The binder covers a patch on a DUF3211 domain-containing protein from Metallosphaera, where a helix lies beside short stretches of strand and loop. The patch offers a cluster of largely nonpolar side chains, accompanied by several arginines and an aspartate.

Target sequence: MEITRSIKLDHEWEAVSTILSDPEFVIPRLFPPVKSITVNGSSFRGSGKYAMRDFEISGTVFKGTEIRYVFQVKSGGIGTGRLTFAPRDDELILKFEYEGVFKRVFSLTARDRWIGGFLEKLNEEIRLERIRRKI

Starting binder, a helical miniprotein of 93 residues: MSKEEVREQIFDYILAVFAAVDRRAPLEELRKLLNMIKEFYKKYYDEMTEKEQELAVLLAIILILAGIKMEKNPDLDVDPYLDKVKEILKELQ

Here is the predicted structure of the unmutated complex.
Amino acid sequence: MEITRSIKLDHEWEAVSTILSDPEFVIPRLFPPVKSITVNGSSFRGSGKYAMRDFEISGTVFKGTEIRYVFQVKSGGIGTGRLTFAPRDDELILKFEYEGVFKRVFSLTARDRWIGGFLEKLNEEIRLERIRRKI
Amino acid sequence: MSKEEVREQIFDYILAVFAAVDRRAPLEELRKLLNMIKEFYKKYYDEMTEKEQELAVLLAIILILAGIKMEKNPDLDVDPYLDKVKEILKELQ
Repeated sequence: MEITRSIKLDHEWEAVSTILSDPEFVIPRLFPPVKSITVNGSSFRGSGKYAMRDFEISGTVFKGTEIRYVFQVKSGGIGTGRLTFAPRDDELILKFEYEGVFKRVFSLTARDRWIGGFLEKLNEEIRLERIRRKI
Repeated sequence: MSKEEVREQIFDYILAVFAAVDRRAPLEELRKLLNMIKEFYKKYYDEMTEKEQELAVLLAIILILAGIKMEKNPDLDVDPYLDKVKEILKELQ
């Protein structure tokens, strides 16, 4: 499945891309059931509980002209996903792609609850994070 | 448990049932989930709207049908019942 959404950014791309390339910022905010996350270089591993099941998520972030996450989810099976943040003028384009186990579950939650909730709060969360990081 | 918390818990059960169907969970897991939903329904019936009560019953039916599909009839189609769950969710907004 594939979801594309966009919002107007209140922040310059330099600051946005620095923050969005950090899995500790992005992954728990986009996927609230992720309760722990560990980052090693460009790689990350997380875990949590959702729908009464333990799951693990792991992947890699690539920073370039776009920010790209490639990840897998494990919970009795394997799913693979891609998450892209791309600038367009004063907008952020978010693209989310997912296939494999739990695809039907994500069809219920990803567009509105996860991506919608993440984007709704993003400008304010970036403002606070820039203050915390002095950037 | 507040009415808002009951609604969120029902949504979590919907996700758990859809995930169990997708990964073809073993019968023991289907039975566990069915029992959890039945106990939740019994405990919080009065906190549920009619649509939420209907969702809980429908999830129980889906779990029973998923078990029959696994044991007896692999051609059994549970998708119409999953589609009915999605329809009711749209009504709840």

All structures and effects on binding described here are computed predictions rather than laboratory measurements. Each variant is built on and compared with the current lead, initially the starting binder, and changes always refer to binder residues.

Introduced into the binder, D12E improves the predicted affinity. In helix 1, D12 only grazes target A51, whereas the longer glutamate also brushes target M52, and binder A16 loses its packing on A51. These marginal contacts do not readily explain the gain. The variant becomes the current lead.

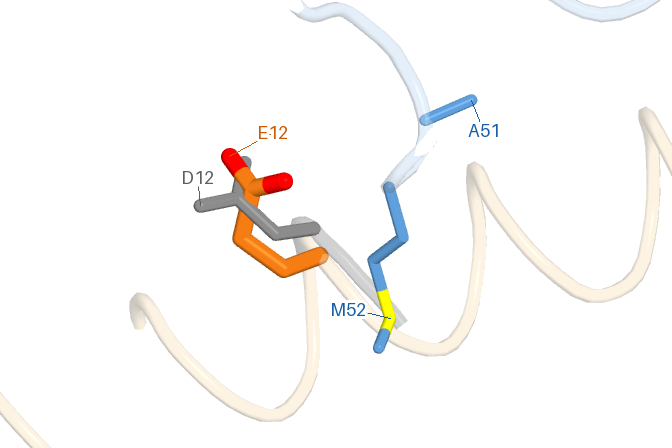
D12E beside target A51 and M52, with the old side chain in gray, the new one in orange and target residues in blue. Throughout, dashed lines are the polar contacts of just the one model drawn; the discussion ignores those that don't recur across predictions.

The predicted effect of D22A/L65A on binding is detrimental. D22 lies against target R104, forming a salt bridge and a hydrogen bond to its backbone, while alanine scarcely reaches it. Position 65, in helix 3, has no consistent target contact, so the lost hold on R104 is the likelier cause in this setting.

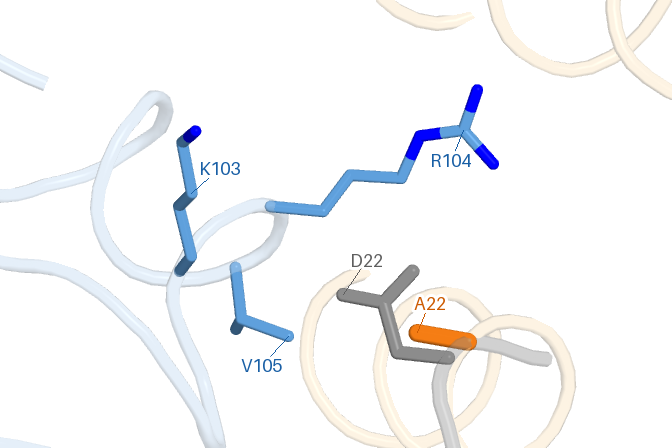
D22A with target K103, R104 and V105.

When L15Y/D79E is made, modelled binding drops sharply. L15 normally sits among target Y50, A51, V105, L108 and T109, and D79 in helix 4 pairs with target R104. The variant cannot be placed reliably on the target, leaving its new contacts unknown.

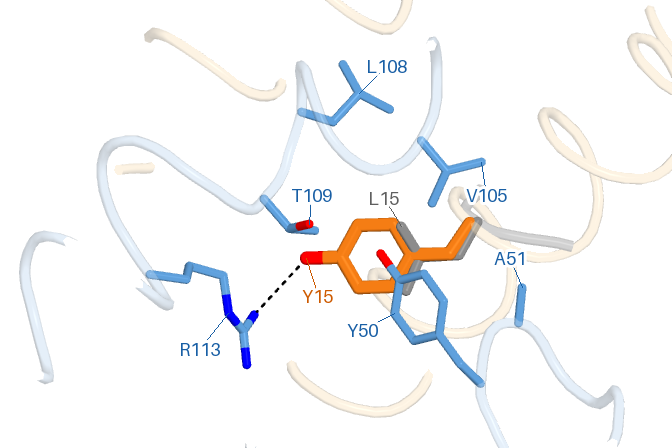
L15Y among target Y50, A51, V105, L108, T109 and R113.

L15Y alone is predicted to be strongly unfavorable. Again no dependable binding arrangement emerges, so the tyrosine is sufficient for a large loss without D79E. Its bulky ring probably cannot fit the nonpolar site that holds leucine.

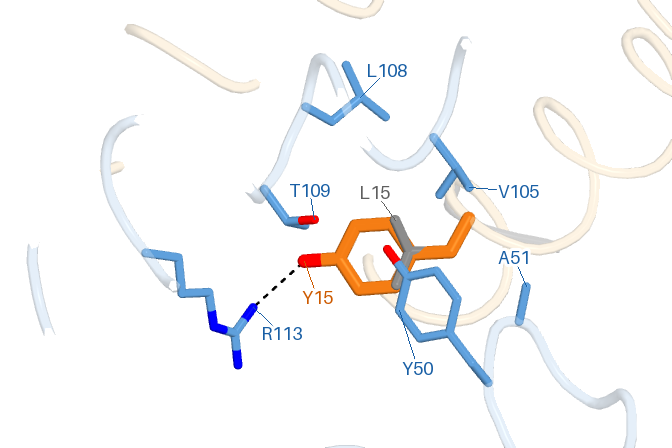
The single change L15Y with target Y50, A51, V105, L108, T109 and R113.

Introducing F11L/L15E/A16R severely compromises the predicted affinity. In the current lead, F11 rests on target L108, T109 and R113, L15 fills the central site, and A16 meets target M52. The variant's placement is uncertain. Two new charges on this nonpolar face are plausibly costly, although no single change can be blamed.

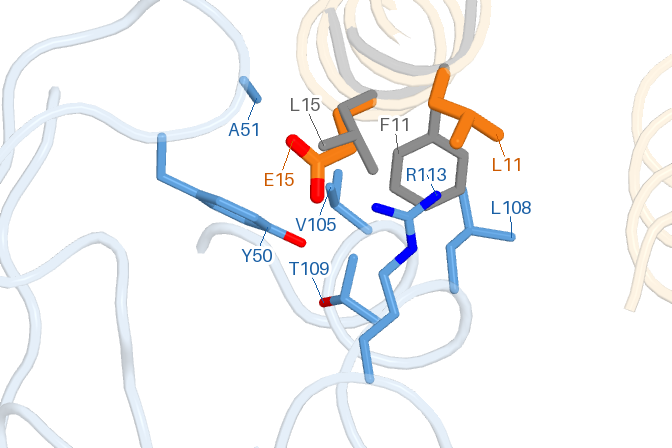
L15E and F11L, overlaid on the earlier design's pose, with target Y50, A51, V105, L108, T109 and R113.

The computed effect of A19D/L65A/K86E on binding is highly favorable. D19 keeps alanine's contact with target F102, adds one with A51 and forms a salt bridge with target R53. In helix 4, E86 lies against target L108 as lysine did, but also pairs with target R104. Position 65 still has no steady contact. The earlier salt bridges from binder D22 and D79 to R104, and from binder E29 to R53, disappear. The new carboxylates may be better placed to engage these arginines, though their contributions are not separated. All three changes are carried forward.

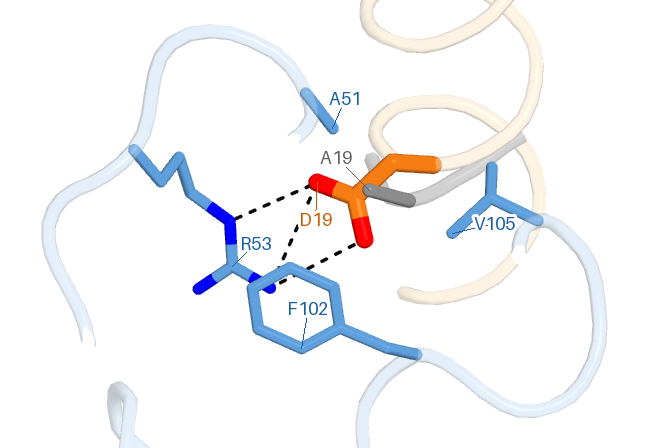
A19D with target A51, R53, F102 and V105.

With Q9M/D83E/Q93E, predicted binding stays about the same. None of the original residues contacts the target consistently. M9 now grazes target M52, which binder M36 leaves, E83 remains unengaged, and the C-terminal E93 approaches the like-charged target D112. These effects may be small or may cancel, and the current lead is retained.

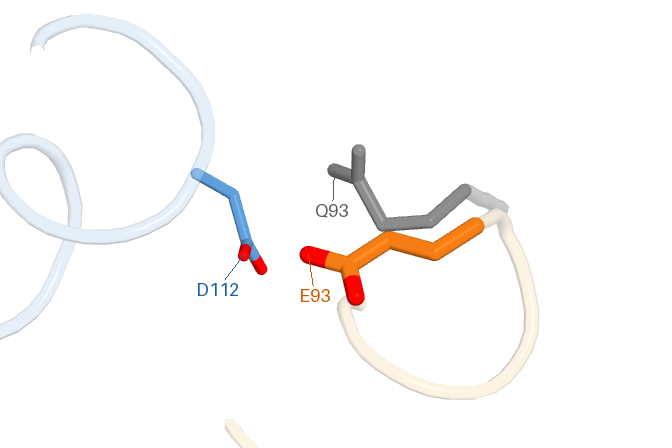
Q93E with target D112.

For this target, L15F is predicted to be very unfavorable. Phenylalanine keeps target Y50, A51 and V105 and reaches F102, but gives up L108 and T109. Binder Y13 and A16 also leave target M52, and new interactions from binder E12 and D22 apparently do not compensate. This suggests that the site requires the right shape as well as hydrophobicity.

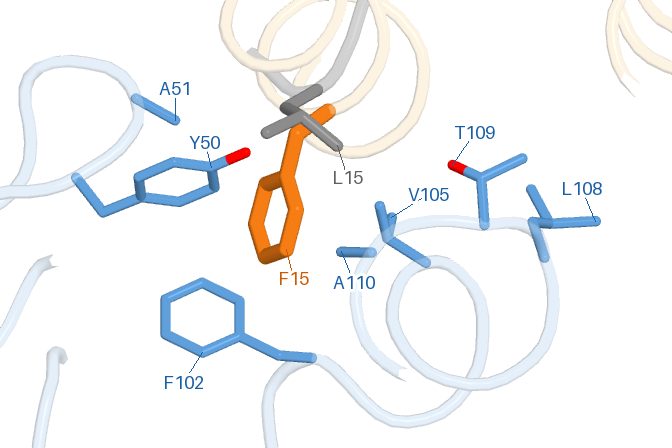
L15F with target Y50, A51, F102, V105, L108, T109 and A110.

Placed in the current lead, D22A/Q93E gives a higher predicted affinity. A22 lies against target R104 as the aspartate did, and E93, unlike glutamine, comes near target D112. D22 has already lost its salt bridge now that binder E86 pairs with R104, which may make it more dispensable than before. The contacts do not account for the gain itself. Both changes are kept.

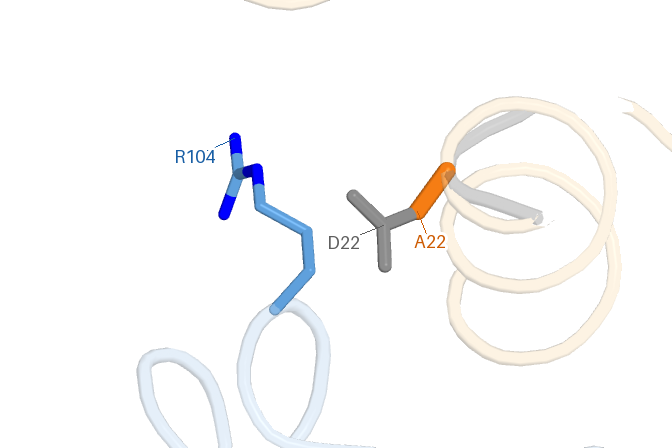
D22A with target R104.

The effect of F18W/E93D on modelled binding is severely detrimental. F18 spans target R104 and L108, whereas tryptophan trades L108 for V105, and binder D19 and A22 lose packing contacts. The larger ring may displace this part of helix 1, outweighing the move at position 93 from a like charge near target D112 to a salt bridge with target R113.

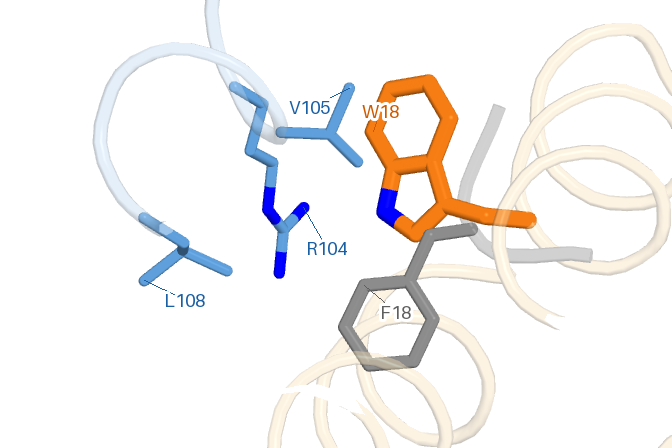
F18W with target R104, V105 and L108.

When A16F/E86W is made, expected binding falls steeply. A large ring replaces the small alanine against target M52, and another replaces the glutamate that engages target R104 and L108. No trustworthy complex is obtained, so crowding and loss of the salt bridge remain possibilities only.

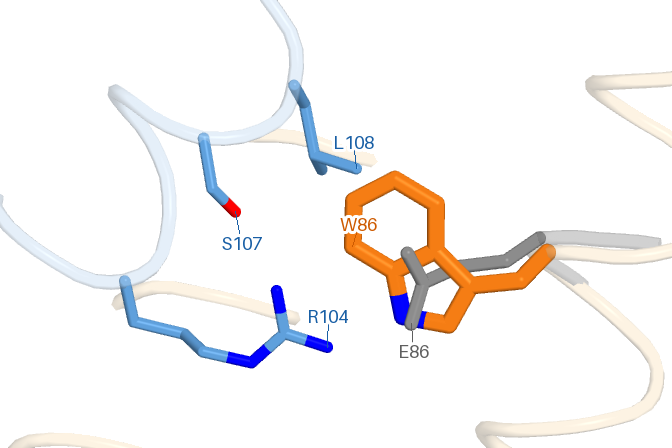
E86W, overlaid on the earlier design's pose, with target R104, S107 and L108.

F11L/L15E is computed to be highly unfavorable for binding. The changes remove the ring lying on target T109 and R113 and put a charge at the central leucine position, and the binder finds no well-defined placement. The cost of burying a carboxylate is a likely cause, although F11L may contribute.

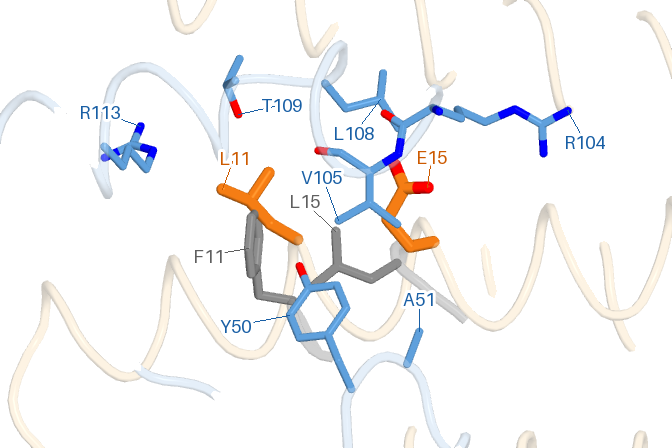
L15E and F11L with target Y50, A51, R104, V105, L108, T109 and R113.

Introduced together, E8Q/E86W greatly weaken the predicted affinity. E8 and E86 pair with target R113 and R104, respectively, and neither replacement carries a charge. The new geometry is unresolved, but the result is consistent with a need for acidic partners here, or with tryptophan being too bulky at position 86.

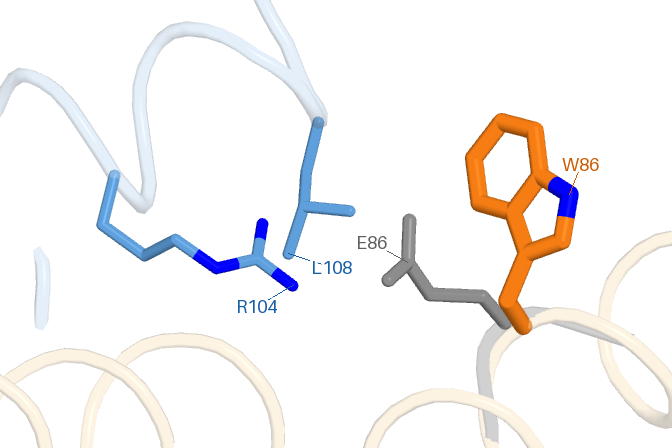
E86W, overlaid on the earlier design's pose, with target R104 and L108.

The predicted effect of A16T/F18H is strongly detrimental. T16 adds target A51 to the existing M52 contact, and H18 adds target V105 to R104 and L108. However, binder L15 loses A51, and the salt bridge to R104 passes from binder E86 back to D79. More polar side chains may suit this surface poorly even when they touch more of it.

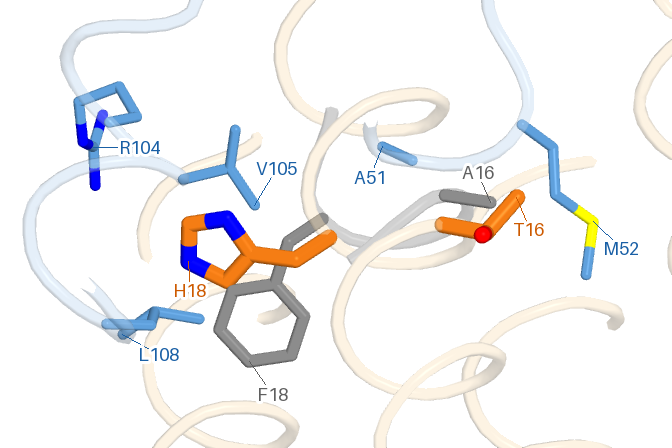
F18H and A16T with target A51, M52, R104, V105 and L108.

With L15D/M36L, computed binding goes down sharply. D15 hydrogen-bonds to target Y50 and T109 but retains leucine's packing only on Y50 and V105. In helix 2, L36 settles on target M52, which methionine only skimmed, while binder F11, Y13 and A16 lose contacts. The hydrogen bonds probably cannot repay the cost of burying a charge.

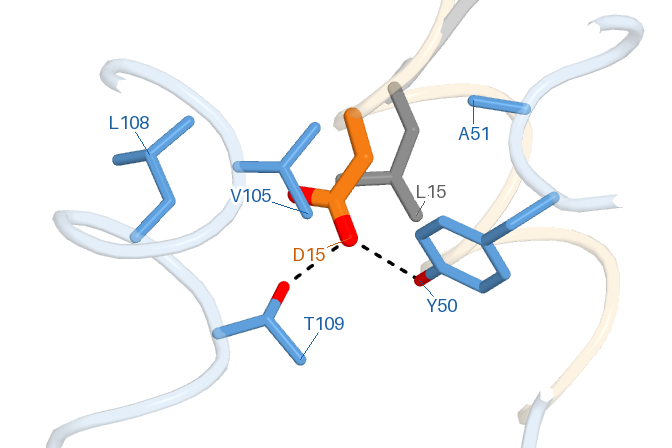
L15D with target Y50, A51, V105, L108 and T109.

The prediction for L15E/F18W/E86D is very unfavorable. The central leucine becomes charged, the ring against target R104 and L108 grows, and the acid reaching R104 shortens. Without a credible bound structure, the loss cannot be apportioned among them.

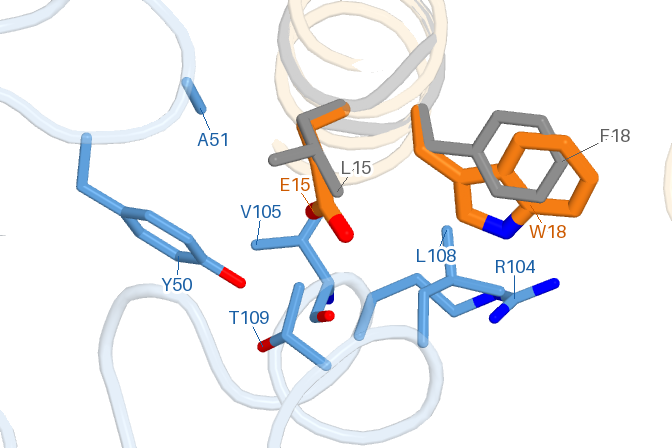
L15E and F18W, overlaid on the earlier design's pose, with target Y50, A51, R104, V105, L108 and T109.

Introduced alone, A22R gives a much lower predicted affinity. Like alanine, the arginine contacts target R104, but binder E86 loses its salt bridge to that residue and D19 leaves target F102. A long, positive side chain beside R104 plausibly repels or displaces it.

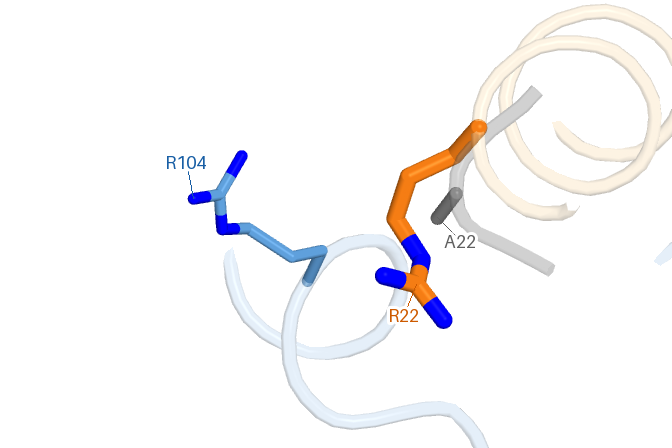
A22R with target R104.

The best design overall carries D12E/A19D/D22A/L65A/K86E/Q93E. It is predicted to bind far better than the starting binder, and its interface is modelled with confidence.

Final sequence: MSKEEVREQIFEYILAVFDAVARRAPLEELRKLLNMIKEFYKKYYDEMTEKEQELAVLLAIILIAAGIKMEKNPDLDVDPYLDKVEEILKELE

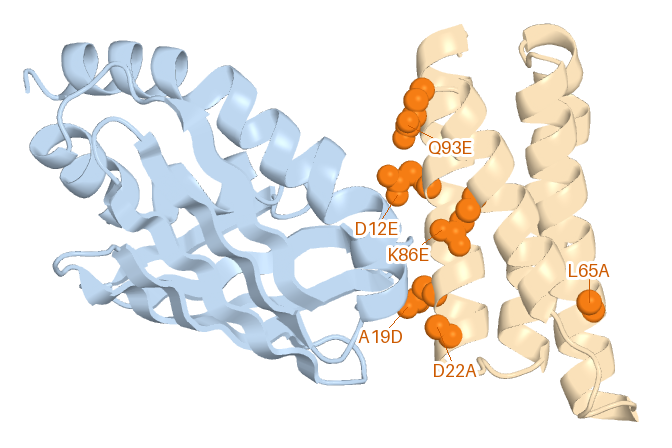
The final complex, with the target in pale blue, the binder in pale orange and side chains that differ from the start as orange spheres.

The predictions favor a binder whose first helix presents a closely fitted nonpolar face. Leucine at position 15 sits among target Y50, A51, V105, L108 and T109, flanked by binder F11 on target T109 and R113 and binder F18 on target R104 and L108. Binder Y13 and a small A16 cover target M52. Around this core, the favored design sets acids against the target's arginines, with E8 facing R113, D19 facing R53 and E86 facing R104, and has alanine at position 22 once E86 is present.

The clearest things to avoid, each shown by single changes, are an aromatic ring at position 15 and arginine at position 22. Combined changes also argue, less directly, against an acid at 15, larger or more polar residues at 16 and 18, and tryptophan in place of the glutamate at 86.